Mutating a nanobody against ribosomal protein uS11c

The target is small ribosomal subunit protein uS11c from Mesangiospermae: MPKARWRIGPRRHRRRKSPRRIPRGIIHVQASFNNTIVTVTDVQGRVVSSSSGGICNFKGPRRGTPFAAQTTARDAISGVQGMQRAEVMIKGPGLGRDAALRAIRRSGIRLTCVRDVTPMPHNGCRPPKKRRV

The starting nanobody, numbered sequentially along its chain: QVQLVESGGGLVQPGGSLRLSCAASGSISSFIAIGWYRQAPGEQRESVASMVSGRILEYADSVKGRFTISRDNAKNTVALQMNSLKPEDTAVYYCHAERIRGRQYYDYWGQGTQVTVSS

Folding the sequences together gives this model.
């Protein structure tokens, strides 16, 4: 009997065919303990493509796994055309952090830098008052 | 500079509902992420709900199924509908936004709105 579970499961609701050609961009990786989210923007910060463990049909805690992160990174990158160079901005301590980066490195996009952009509790808003030395 | 203003906090009984709103100066579509954090007395600030890349919704495990983040394009606001509230949800709730511009990363915080769940 055929195992013909010919099932293409693209639950990615943004699988459109209007990709933009972005020769240079920024790839933002948010790796929390419970999820990995990968976003591709142009150099102005406009979102071109994005994905997550949930979009890739991982459930619950599996969304934060290295395998989910790898899948998520590939899915986000697949939504962009012509990207040759990118900066990577990484945030968060989750297990998917390195796996997403590895998948990005294997994508053929030349990474010009990789930066940790963990938020600082300052600027744009009044920070909580703290005792300084 | 981006300003974020929260509203909708207050006192509510357990099991009740509140709707928080965050108004942004400037288009919400320019943020790579916008959402809600909370801080209870004596605790560290924690993420509650966020909208990433304008479409990806993420929730803390403790609020899944009870809280819903949504966007109102006409009002340029992001809202947090909080249902089935518990005393453990008592905290100051902060709007937080992130932007990438000119290859630089910026984040912004609102001033906070108090939510108290008590009988």
């Amino acid at each position: 009997m055929p195992k013909a579970r010919w099932r293409i499961g693209p639950r990615r609701h943004r699988r459109r065919k209007s990709p933009r050609r972005i020769p240079r961009g920024i790839i933002h990786v948010q790796a929390s303990f419970n999820n990995t989210i990968v976003t591709v923007t142009d150099v102005q910060g406009r979102v071109v493509s994005s994905s997550s463990g949930g979009i890739c049909n991982f459930k619950g805690p599996r969304r934060g796994t290295p395998f989910a992160a790898q899948t998520t990174a590939r899915d986000a990158i697949s939504g962009v055309q012509g990207m040759q160079r990118a900066e990577v901005m990484i945030k968060g301590p989750g297990l998917g952090r390195d796996a997403a980066l590895r998948a990005i490195r294997r994508s053929g996009i030349r990474l010009t830098c990789v930066r940790d952009v963990t938020p600082m509790p300052h600027n744009g808003c009044r920070p909580p008052k703290k005792r300084r030395v | 500079q981006v300003q974020l203003v929260e509203s909708g906090g207050g006192l509510v009984q357990p099991g009740g509902s509140l709707r928080l709103s965050c108004a942004a100066s400037g288009s919400i579509s320019s943020f790579i992420a916008i959402g809600w954090y909370r801080q209870a007395p004596g605790e560290q600030r924690e993420s509650v709900a966020s909208m990433v890349s304008g479409r990806i919704l993420e929730y803390a495990d403790s609020v899944k199924g009870r809280f819903t983040i949504s966007r109102d394009n006409a009002k340029n606001t992001v809202a947090l509908q909080m249902n089935s509230l518990k005393p453990e949800d008592t905290a100051v709730y902060y709007c937080h936004a992130e932007r990438i511009r000119g290859r630089q990363y910026y984040d912004y915080w609102g001033q906070g709105t108090q939510v108290t769940v008590s009988s």

All structures and outcomes here come from computed predictions of the interface, not from measurements.

Variant 1. The first mutations are p.Ser53Ala + p.Gly102Ala. In the binder's CDR2, Ser53 hydrogen-bonds to target Thr39 and rests against Val47, while Gly102 in CDR3 only grazes target Val43. Computed binding goes up, and this pair becomes the current lead. Ala53 keeps the Val47 contact without the hydrogen bond, Ala102 still just brushes Val43, and binder His96 now meets target Pro119. A methyl group may suit the nonpolar Val47, or alanine may steady CDR3; the two effects cannot be separated.

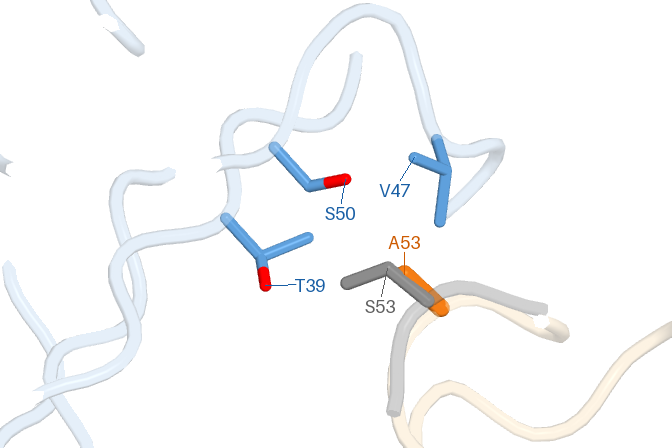
The p.Ser53Ala site with target Thr39, Val47 and Ser50; close-ups show old side chains in gray, new ones in orange and target residues in blue. Each close-up shows one of several predicted models, with close polar atoms joined by dashes; the discussion ignores those that don't recur across predictions.

Variant 2. Next is p.Arg103Ser + p.Asp107Met, both in CDR3. Arg103 contacts target Val43, forms a salt bridge with Glu87 and a backbone hydrogen bond with Arg115, and lies near the like-charged Arg24. Asp107 scarcely reaches target Pro119. The variant comes out ahead in the prediction and takes over as the current lead. Ser103 retains the Arg115 bond and pairs backbone to backbone with Val43. Met107 lies against Val117 and Pro119, and binder Tyr105 gains packing and a hydrogen bond with target His28. Less repulsion and more hydrophobic contact plausibly outweigh the lost salt bridge.

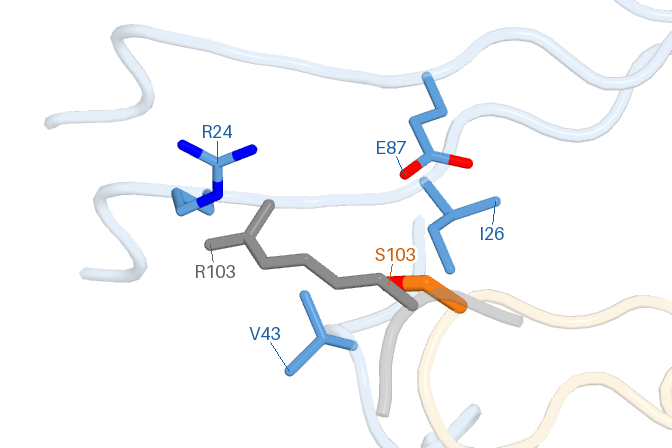
The p.Arg103Ser site beside target Arg24, Ile26, Val43 and Glu87.

Variant 3. In p.Ile56Asn + p.Ala102Thr, the CDR2 isoleucine being replaced nestles among target Ile37, Ser51, Ser52 and Ile55, while Ala102 shares a backbone hydrogen bond with target Val43. Computed binding goes down sharply. No reliable pose emerges, so there are no new contacts to read. An amide between two target isoleucines would shed water with little compensation, though Thr102 may also contribute.

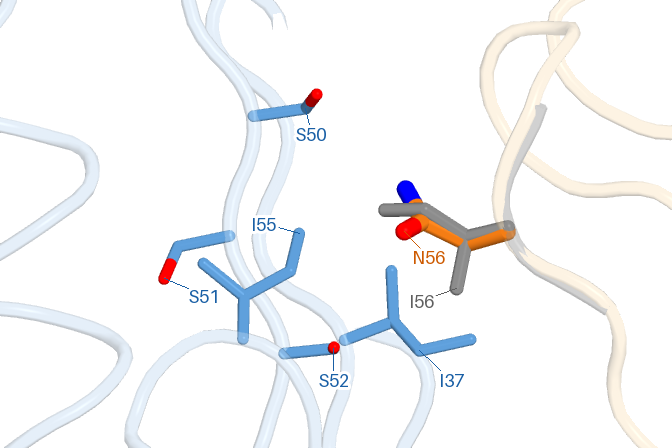
The p.Ile56Asn mutation, overlaid on the lead's pose, with target Ile37, Ser50, Ser51, Ser52 and Ile55.

Variant 4. The pair p.Ile56Leu + p.Ser103Asn alters the same isoleucine, along with the serine that makes backbone bonds to target Val43 and Arg115. It underperforms badly in silico and cannot be placed with confidence. Leucine is as hydrophobic as isoleucine but branches farther from the backbone, so shape may matter at position 56. Asn103 could share the blame.

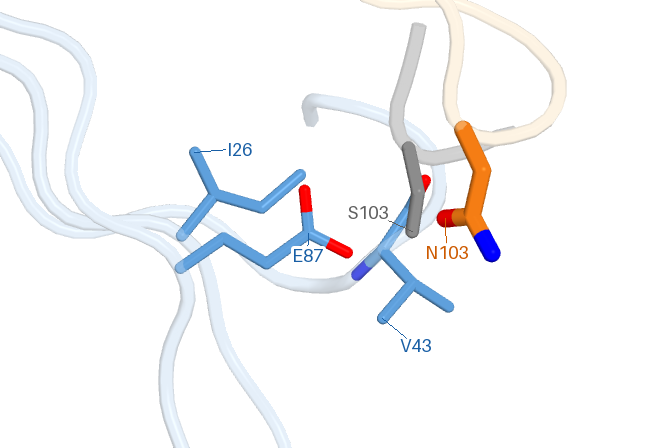
The p.Ser103Asn mutation, overlaid on the lead's pose, with target Ile26, Val43 and Glu87.

Variant 5. Two CDR3 residues change in p.Glu98Asp + p.Tyr105Trp. Glu98 lies along target Lys91 in a salt bridge; Tyr105 hydrogen-bonds to target His28 and packs against it, Met89 and Val117. The combination is computed to be strongly unfavorable. Asp98 keeps the salt bridge but not the packing, and Trp105 adds contact with Lys91 but loses the hydrogen bond. The binder shifts, taking its Ala53 off target Thr39 and bringing its Lys64 near target Arg63. A shorter acid and a bulkier ring may fit only in this poorer orientation.

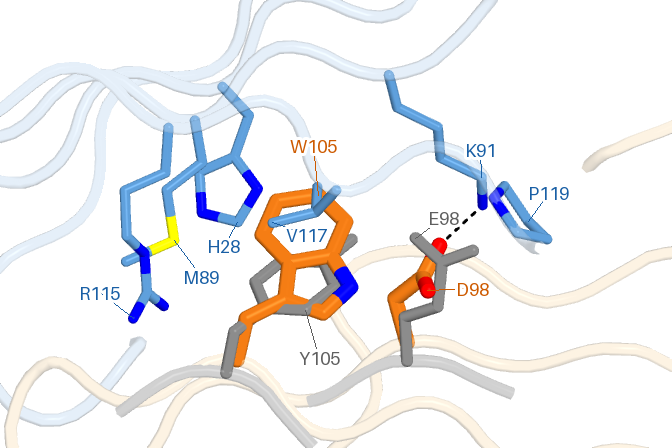
The p.Glu98Asp + p.Tyr105Trp sites with target His28, Met89, Lys91, Arg115, Val117 and Pro119.

Variant 6. With p.Ser50Tyr + p.Tyr105His, the binder replaces a CDR2 serine that hardly touches target Gln30 and the tyrosine that engages target His28, Met89 and Val117. The result falls far behind in the prediction. Tyr50 packs against Gln30 and hydrogen-bonds to it, while His105 retains Met89 and Val117 but loses His28. The new contact may fail to repay that loss, or Tyr50 may itself be too bulky.

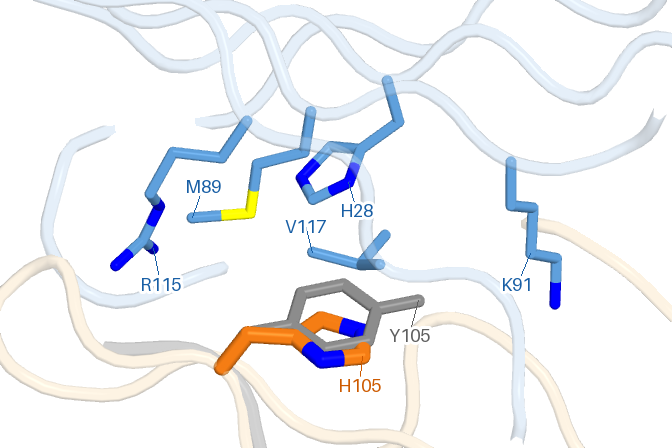
The p.Tyr105His site near target His28, Met89, Lys91, Arg115 and Val117.

Variant 7. The single mutation p.Ala53Asn replaces a methyl group that sits against target Thr39 and Val47 in the current lead. Computed binding drops steeply, and the model finds no dependable pose. Since both serine and alanine fit here, the likely explanation is a tight space that cannot take a larger, polar amide.

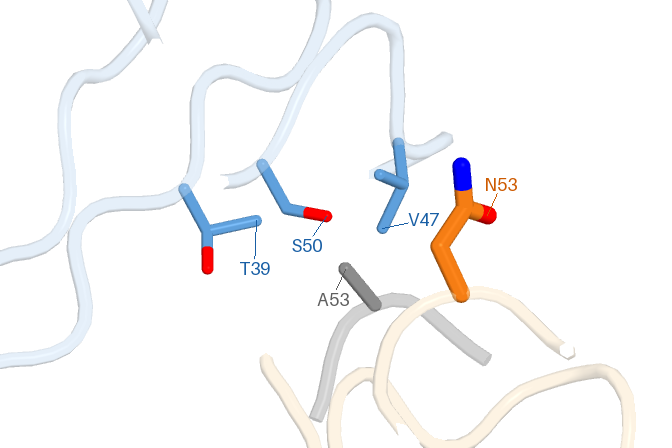
The p.Ala53Asn site with target Thr39, Val47 and Ser50.

Variant 8. In p.Ser103Thr, a methyl group is added to the serine whose backbone bonds link it to target Val43 and Arg115. Computed binding is essentially unchanged, and the current lead keeps Ser103. Threonine preserves both bonds and adds packing against target Ile26 and Val43. There seems to be room for the methyl, but extra contact does not automatically bring a benefit.

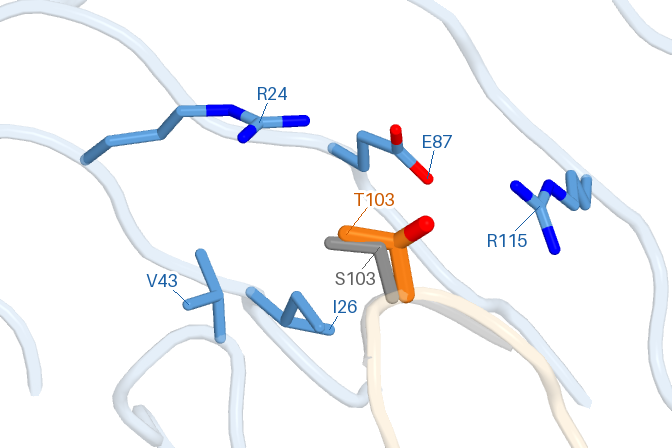
The p.Ser103Thr site among target Arg24, Ile26, Val43, Glu87 and Arg115.

Variant 9. The mutation p.Met107Gly removes the side chain covering target Val117 and Pro119. This variant underperforms by a wide margin in silico. Gly107 makes no lasting contact, and the whole binder moves. Its Val52 and Arg55 pick up target Gln30 and Ile55, respectively, but its Ile56 trades packing on Ile37, Ser52 and Ile55 for a backbone bond to Asn35. Methionine probably helps hold the overall orientation, and glycine may also loosen the loop.

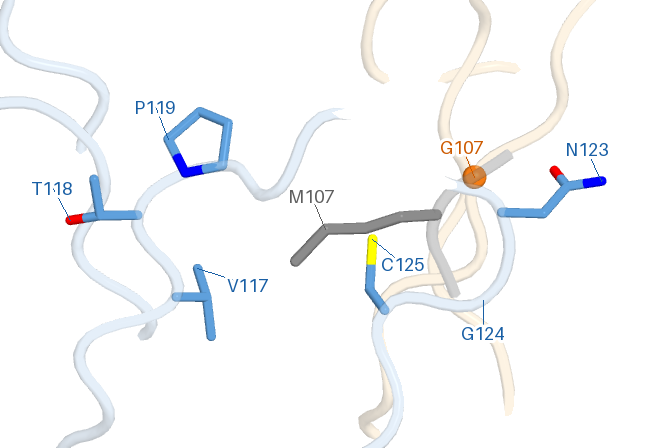
The p.Met107Gly site facing target Val117, Thr118, Pro119, Asn123, Gly124 and Cys125.

Variant 10. The mutations p.Glu58Tyr + p.Tyr105Ser affect both CDR2 and CDR3. Glu58 hydrogen-bonds to target Ser32 and Asn35 and leans on Asn35 and Ile37; Tyr105 spans target His28, Met89 and Val117. The pair is computed to be highly unfavorable, with no trustworthy pose. Serine cannot cover the surface a ring does, and tyrosine is unlikely to reproduce a carboxylate's hydrogen bonds, so either could be responsible.

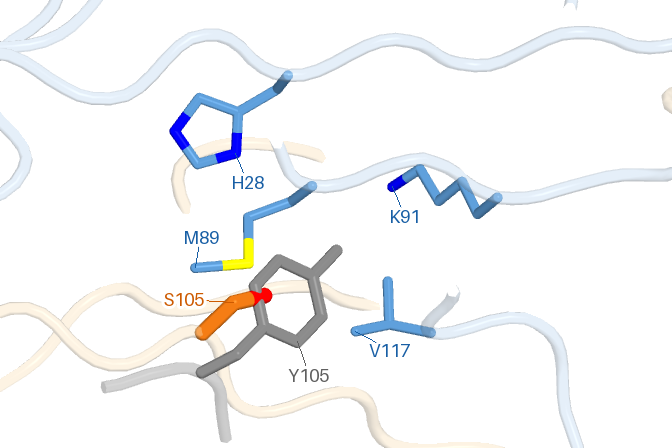
The p.Tyr105Ser site with target His28, Met89, Lys91 and Val117.

Variant 11. In CDR1, p.Ile32Asn changes a residue packed against His28 and Thr39 on the target's strands. Computed binding goes down a long way, and no convincing complex is modelled. Asparagine is close to isoleucine in size but polar, which suggests that this spot needs a hydrocarbon surface.

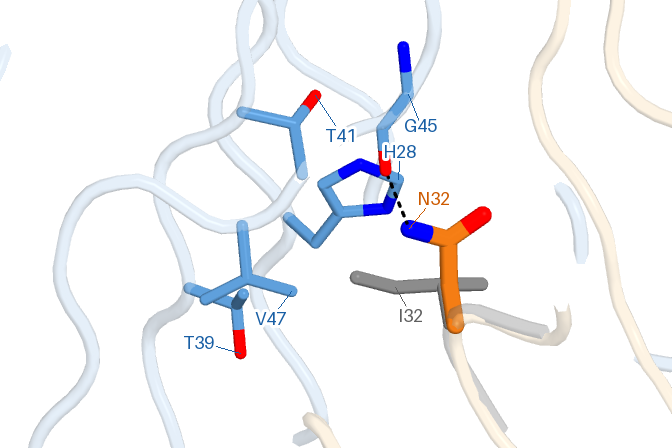
The p.Ile32Asn site with target His28, Thr39, Thr41, Gly45 and Val47.

Variant 12. At the same position, p.Ile32Thr keeps the beta branch of the isoleucine touching target His28 and Thr39. It comes out far behind in the prediction. Thr32 merely skims Thr41 and Gly45, and the pose slides. Binder Ile100 gains target His28 but leaves Gly45, Glu98 stops packing on target Lys91, and Ser103 loses its bond to target Val43. Branching alone seems insufficient without isoleucine's nonpolar bulk.

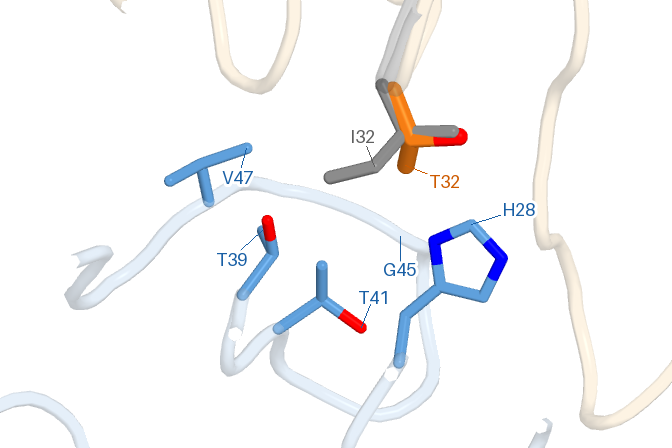
The p.Ile32Thr site with target His28, Thr39, Thr41, Gly45 and Val47.

Variant 13. Two binder serines change in p.Ser50Asn + p.Ser103Asn: the first grazes target Gln30, and the second makes backbone bonds with target Val43 and Arg115. Computed binding goes down. Asn50 has no consistent partner, while Asn103 keeps Arg115 and hydrogen-bonds to Glu87 but loses Val43. That exchange may be a poor one, though neither mutation is isolated. Because Asn103 permits a pose here, Leu56 becomes the likelier main problem in variant 4.

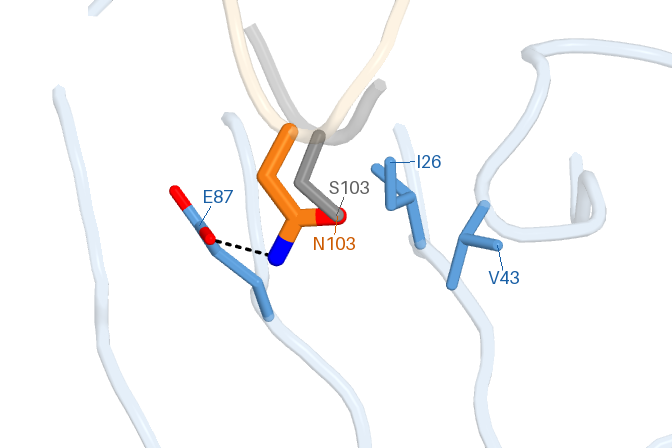
The p.Ser103Asn site beside target Ile26, Val43 and Glu87.

Variant 14. In p.Glu58Met + p.Ala102Leu, hydrophobic side chains replace the glutamate hydrogen-bonded to target Ser32 and Asn35 and the alanine backbone-bonded to target Val43. The variant underperforms heavily in silico. Met58 touches Gln30, Ser32 and Ile37 but makes no hydrogen bonds. Leu102 keeps the backbone bond without adding packing, and binder Arg45 reaches target Met120. Losing the glutamate's polar contacts is a plausible cause, although an exposed leucine could also be costly.

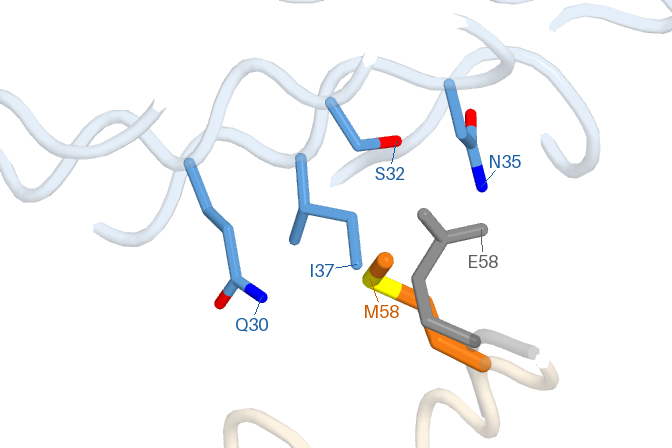
The p.Glu58Met site with target Gln30, Ser32, Asn35 and Ile37.

Variant 15. On its own, p.Tyr105Glu puts an acid in place of the ring that contacts target His28, Met89 and Val117. The change is computed to be very unfavorable and leaves the pose undetermined. Although target Lys91 is nearby, a carboxylate probably pays too much to leave water for a surface of methionine and valine.

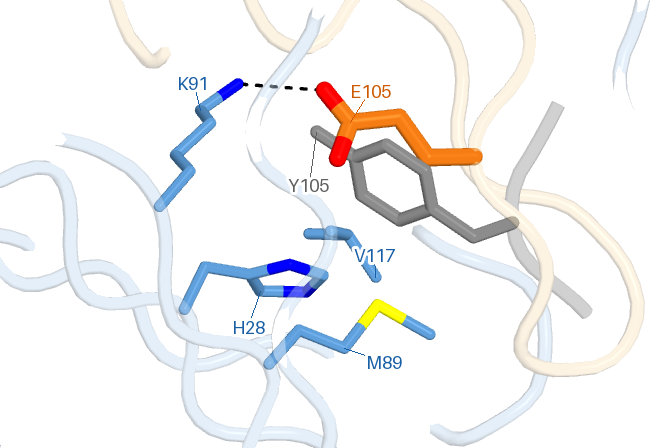
The p.Tyr105Glu site with target His28, Met89, Lys91 and Val117.

Variant 16. With p.Ala102Pro, a ring replaces the CDR3 alanine whose backbone hydrogen-bonds to target Val43. The variant outperforms the current lead in silico and replaces it. Pro102 packs against Val43 instead of bonding to it, binder Ile100 gains target Thr41, and binder Arg101 rests on target Gln44 and hydrogen-bonds to its backbone. The Asp61 bond to target Asn34 disappears, as does the packing of His96 on target Pro119 and Glu98 on target Lys91. Proline restricts the backbone and may hold the loop in a shape that fits this edge.

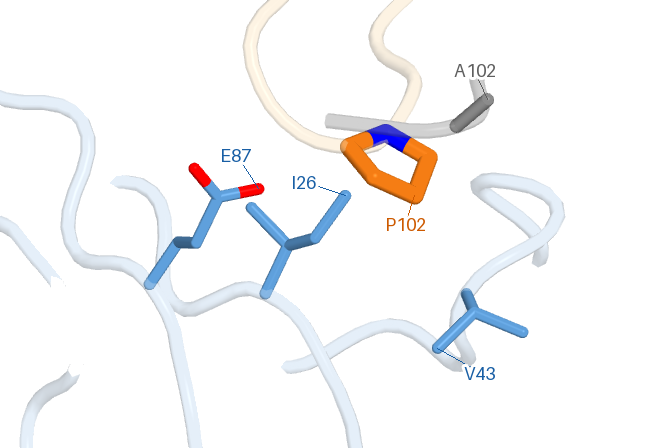
The p.Ala102Pro site, with the earlier binder overlaid on the variant's pose, beside target Ile26, Val43 and Glu87.

Variant 17. The mutation p.Tyr105Asp replaces a tyrosine that, in the current lead, hydrogen-bonds to target His28 and contacts Val117. Computed binding falls drastically, and no pose is credible. As with glutamate, the likely cost is both the missing ring and a charge next to nonpolar surface.

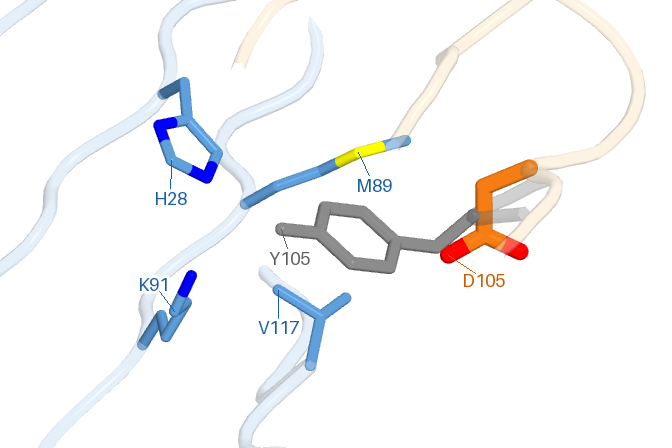
The p.Tyr105Asp mutation, overlaid on the lead's pose, with target His28, Met89, Lys91 and Val117.

Variant 18. In p.Arg55Thr + p.Ile100Thr, the CDR2 arginine hydrogen-bonds to the side chain and backbone of target Ser50, and the CDR3 isoleucine sits against target Ile26, Thr41 and Met89. The pair comes out behind in the prediction. Thr55 has no steady partner, and Thr100 touches Ile26 and His28 but gives up Thr41 and Met89. Binder Asp61 and Met107 regain target Asn34 and Val117, respectively, apparently too little to offset the shorter reach at one or both mutated sites.

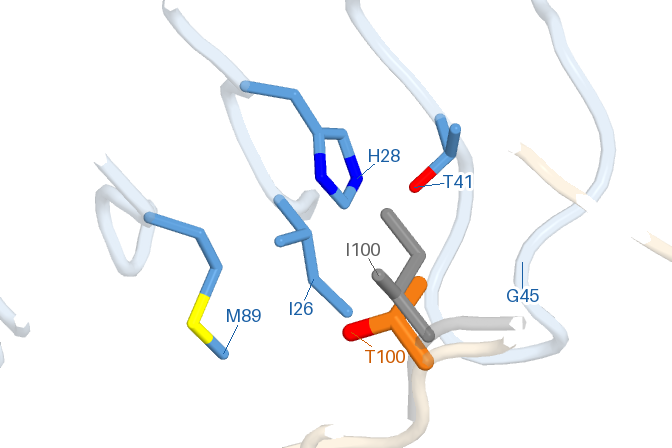
The p.Ile100Thr site with target Ile26, His28, Thr41, Gly45 and Met89.

The best design overall is variant 16, which carries p.Ser53Ala + p.Gly102Pro + p.Arg103Ser + p.Asp107Met relative to the start. It comes out far ahead of the starting nanobody in the prediction, with a confidently modelled interface.

Its sequence is: QVQLVESGGGLVQPGGSLRLSCAASGSISSFIAIGWYRQAPGEQRESVASMVAGRILEYADSVKGRFTISRDNAKNTVALQMNSLKPEDTAVYYCHAERIRPSQYYMYWGQGTQVTVSS

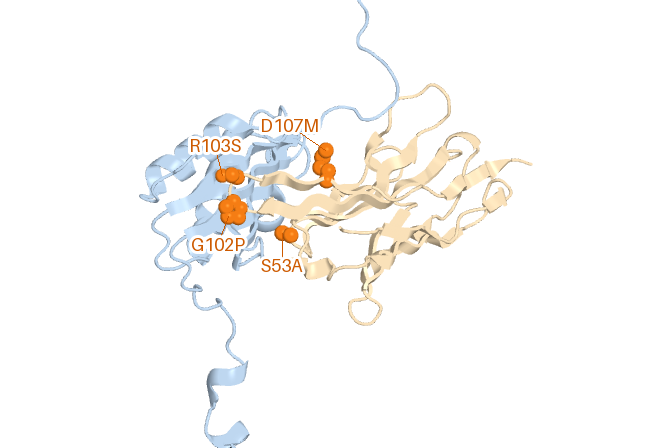
The final complex, with the target in pale blue, the binder in pale orange and side chains that differ from the start as orange spheres.

For this target, the predictions favor well-fitted nonpolar side chains across its strands and neighboring loops. Single mutations give the clearest support: binder Ile32 against target His28 and Thr39, a small Ala53 against Thr39 and Val47, and Met107 toward Pro119. Position 105 favors tyrosine, whose ring covers target Val117 while it hydrogen-bonds to His28. Beside target Val43, the preference is for proline at 102 and, as tested before the proline was added, serine or threonine at 103.

Evidence from paired mutations is less direct, but favors keeping Ile56 against target Ile37 and Ile55, and Ile100 against target Ile26 and Met89. It also supports three polar pairings: binder Glu58 with target Asn35, Arg55 with target Ser50, and Glu98 with target Lys91.

The predictions argue against polar replacements for Ile32, an amide at 53, an acid at 105 and glycine at 107. They also caution against assuming that a similar side chain, or one that simply touches more of the target, will raise computed binding.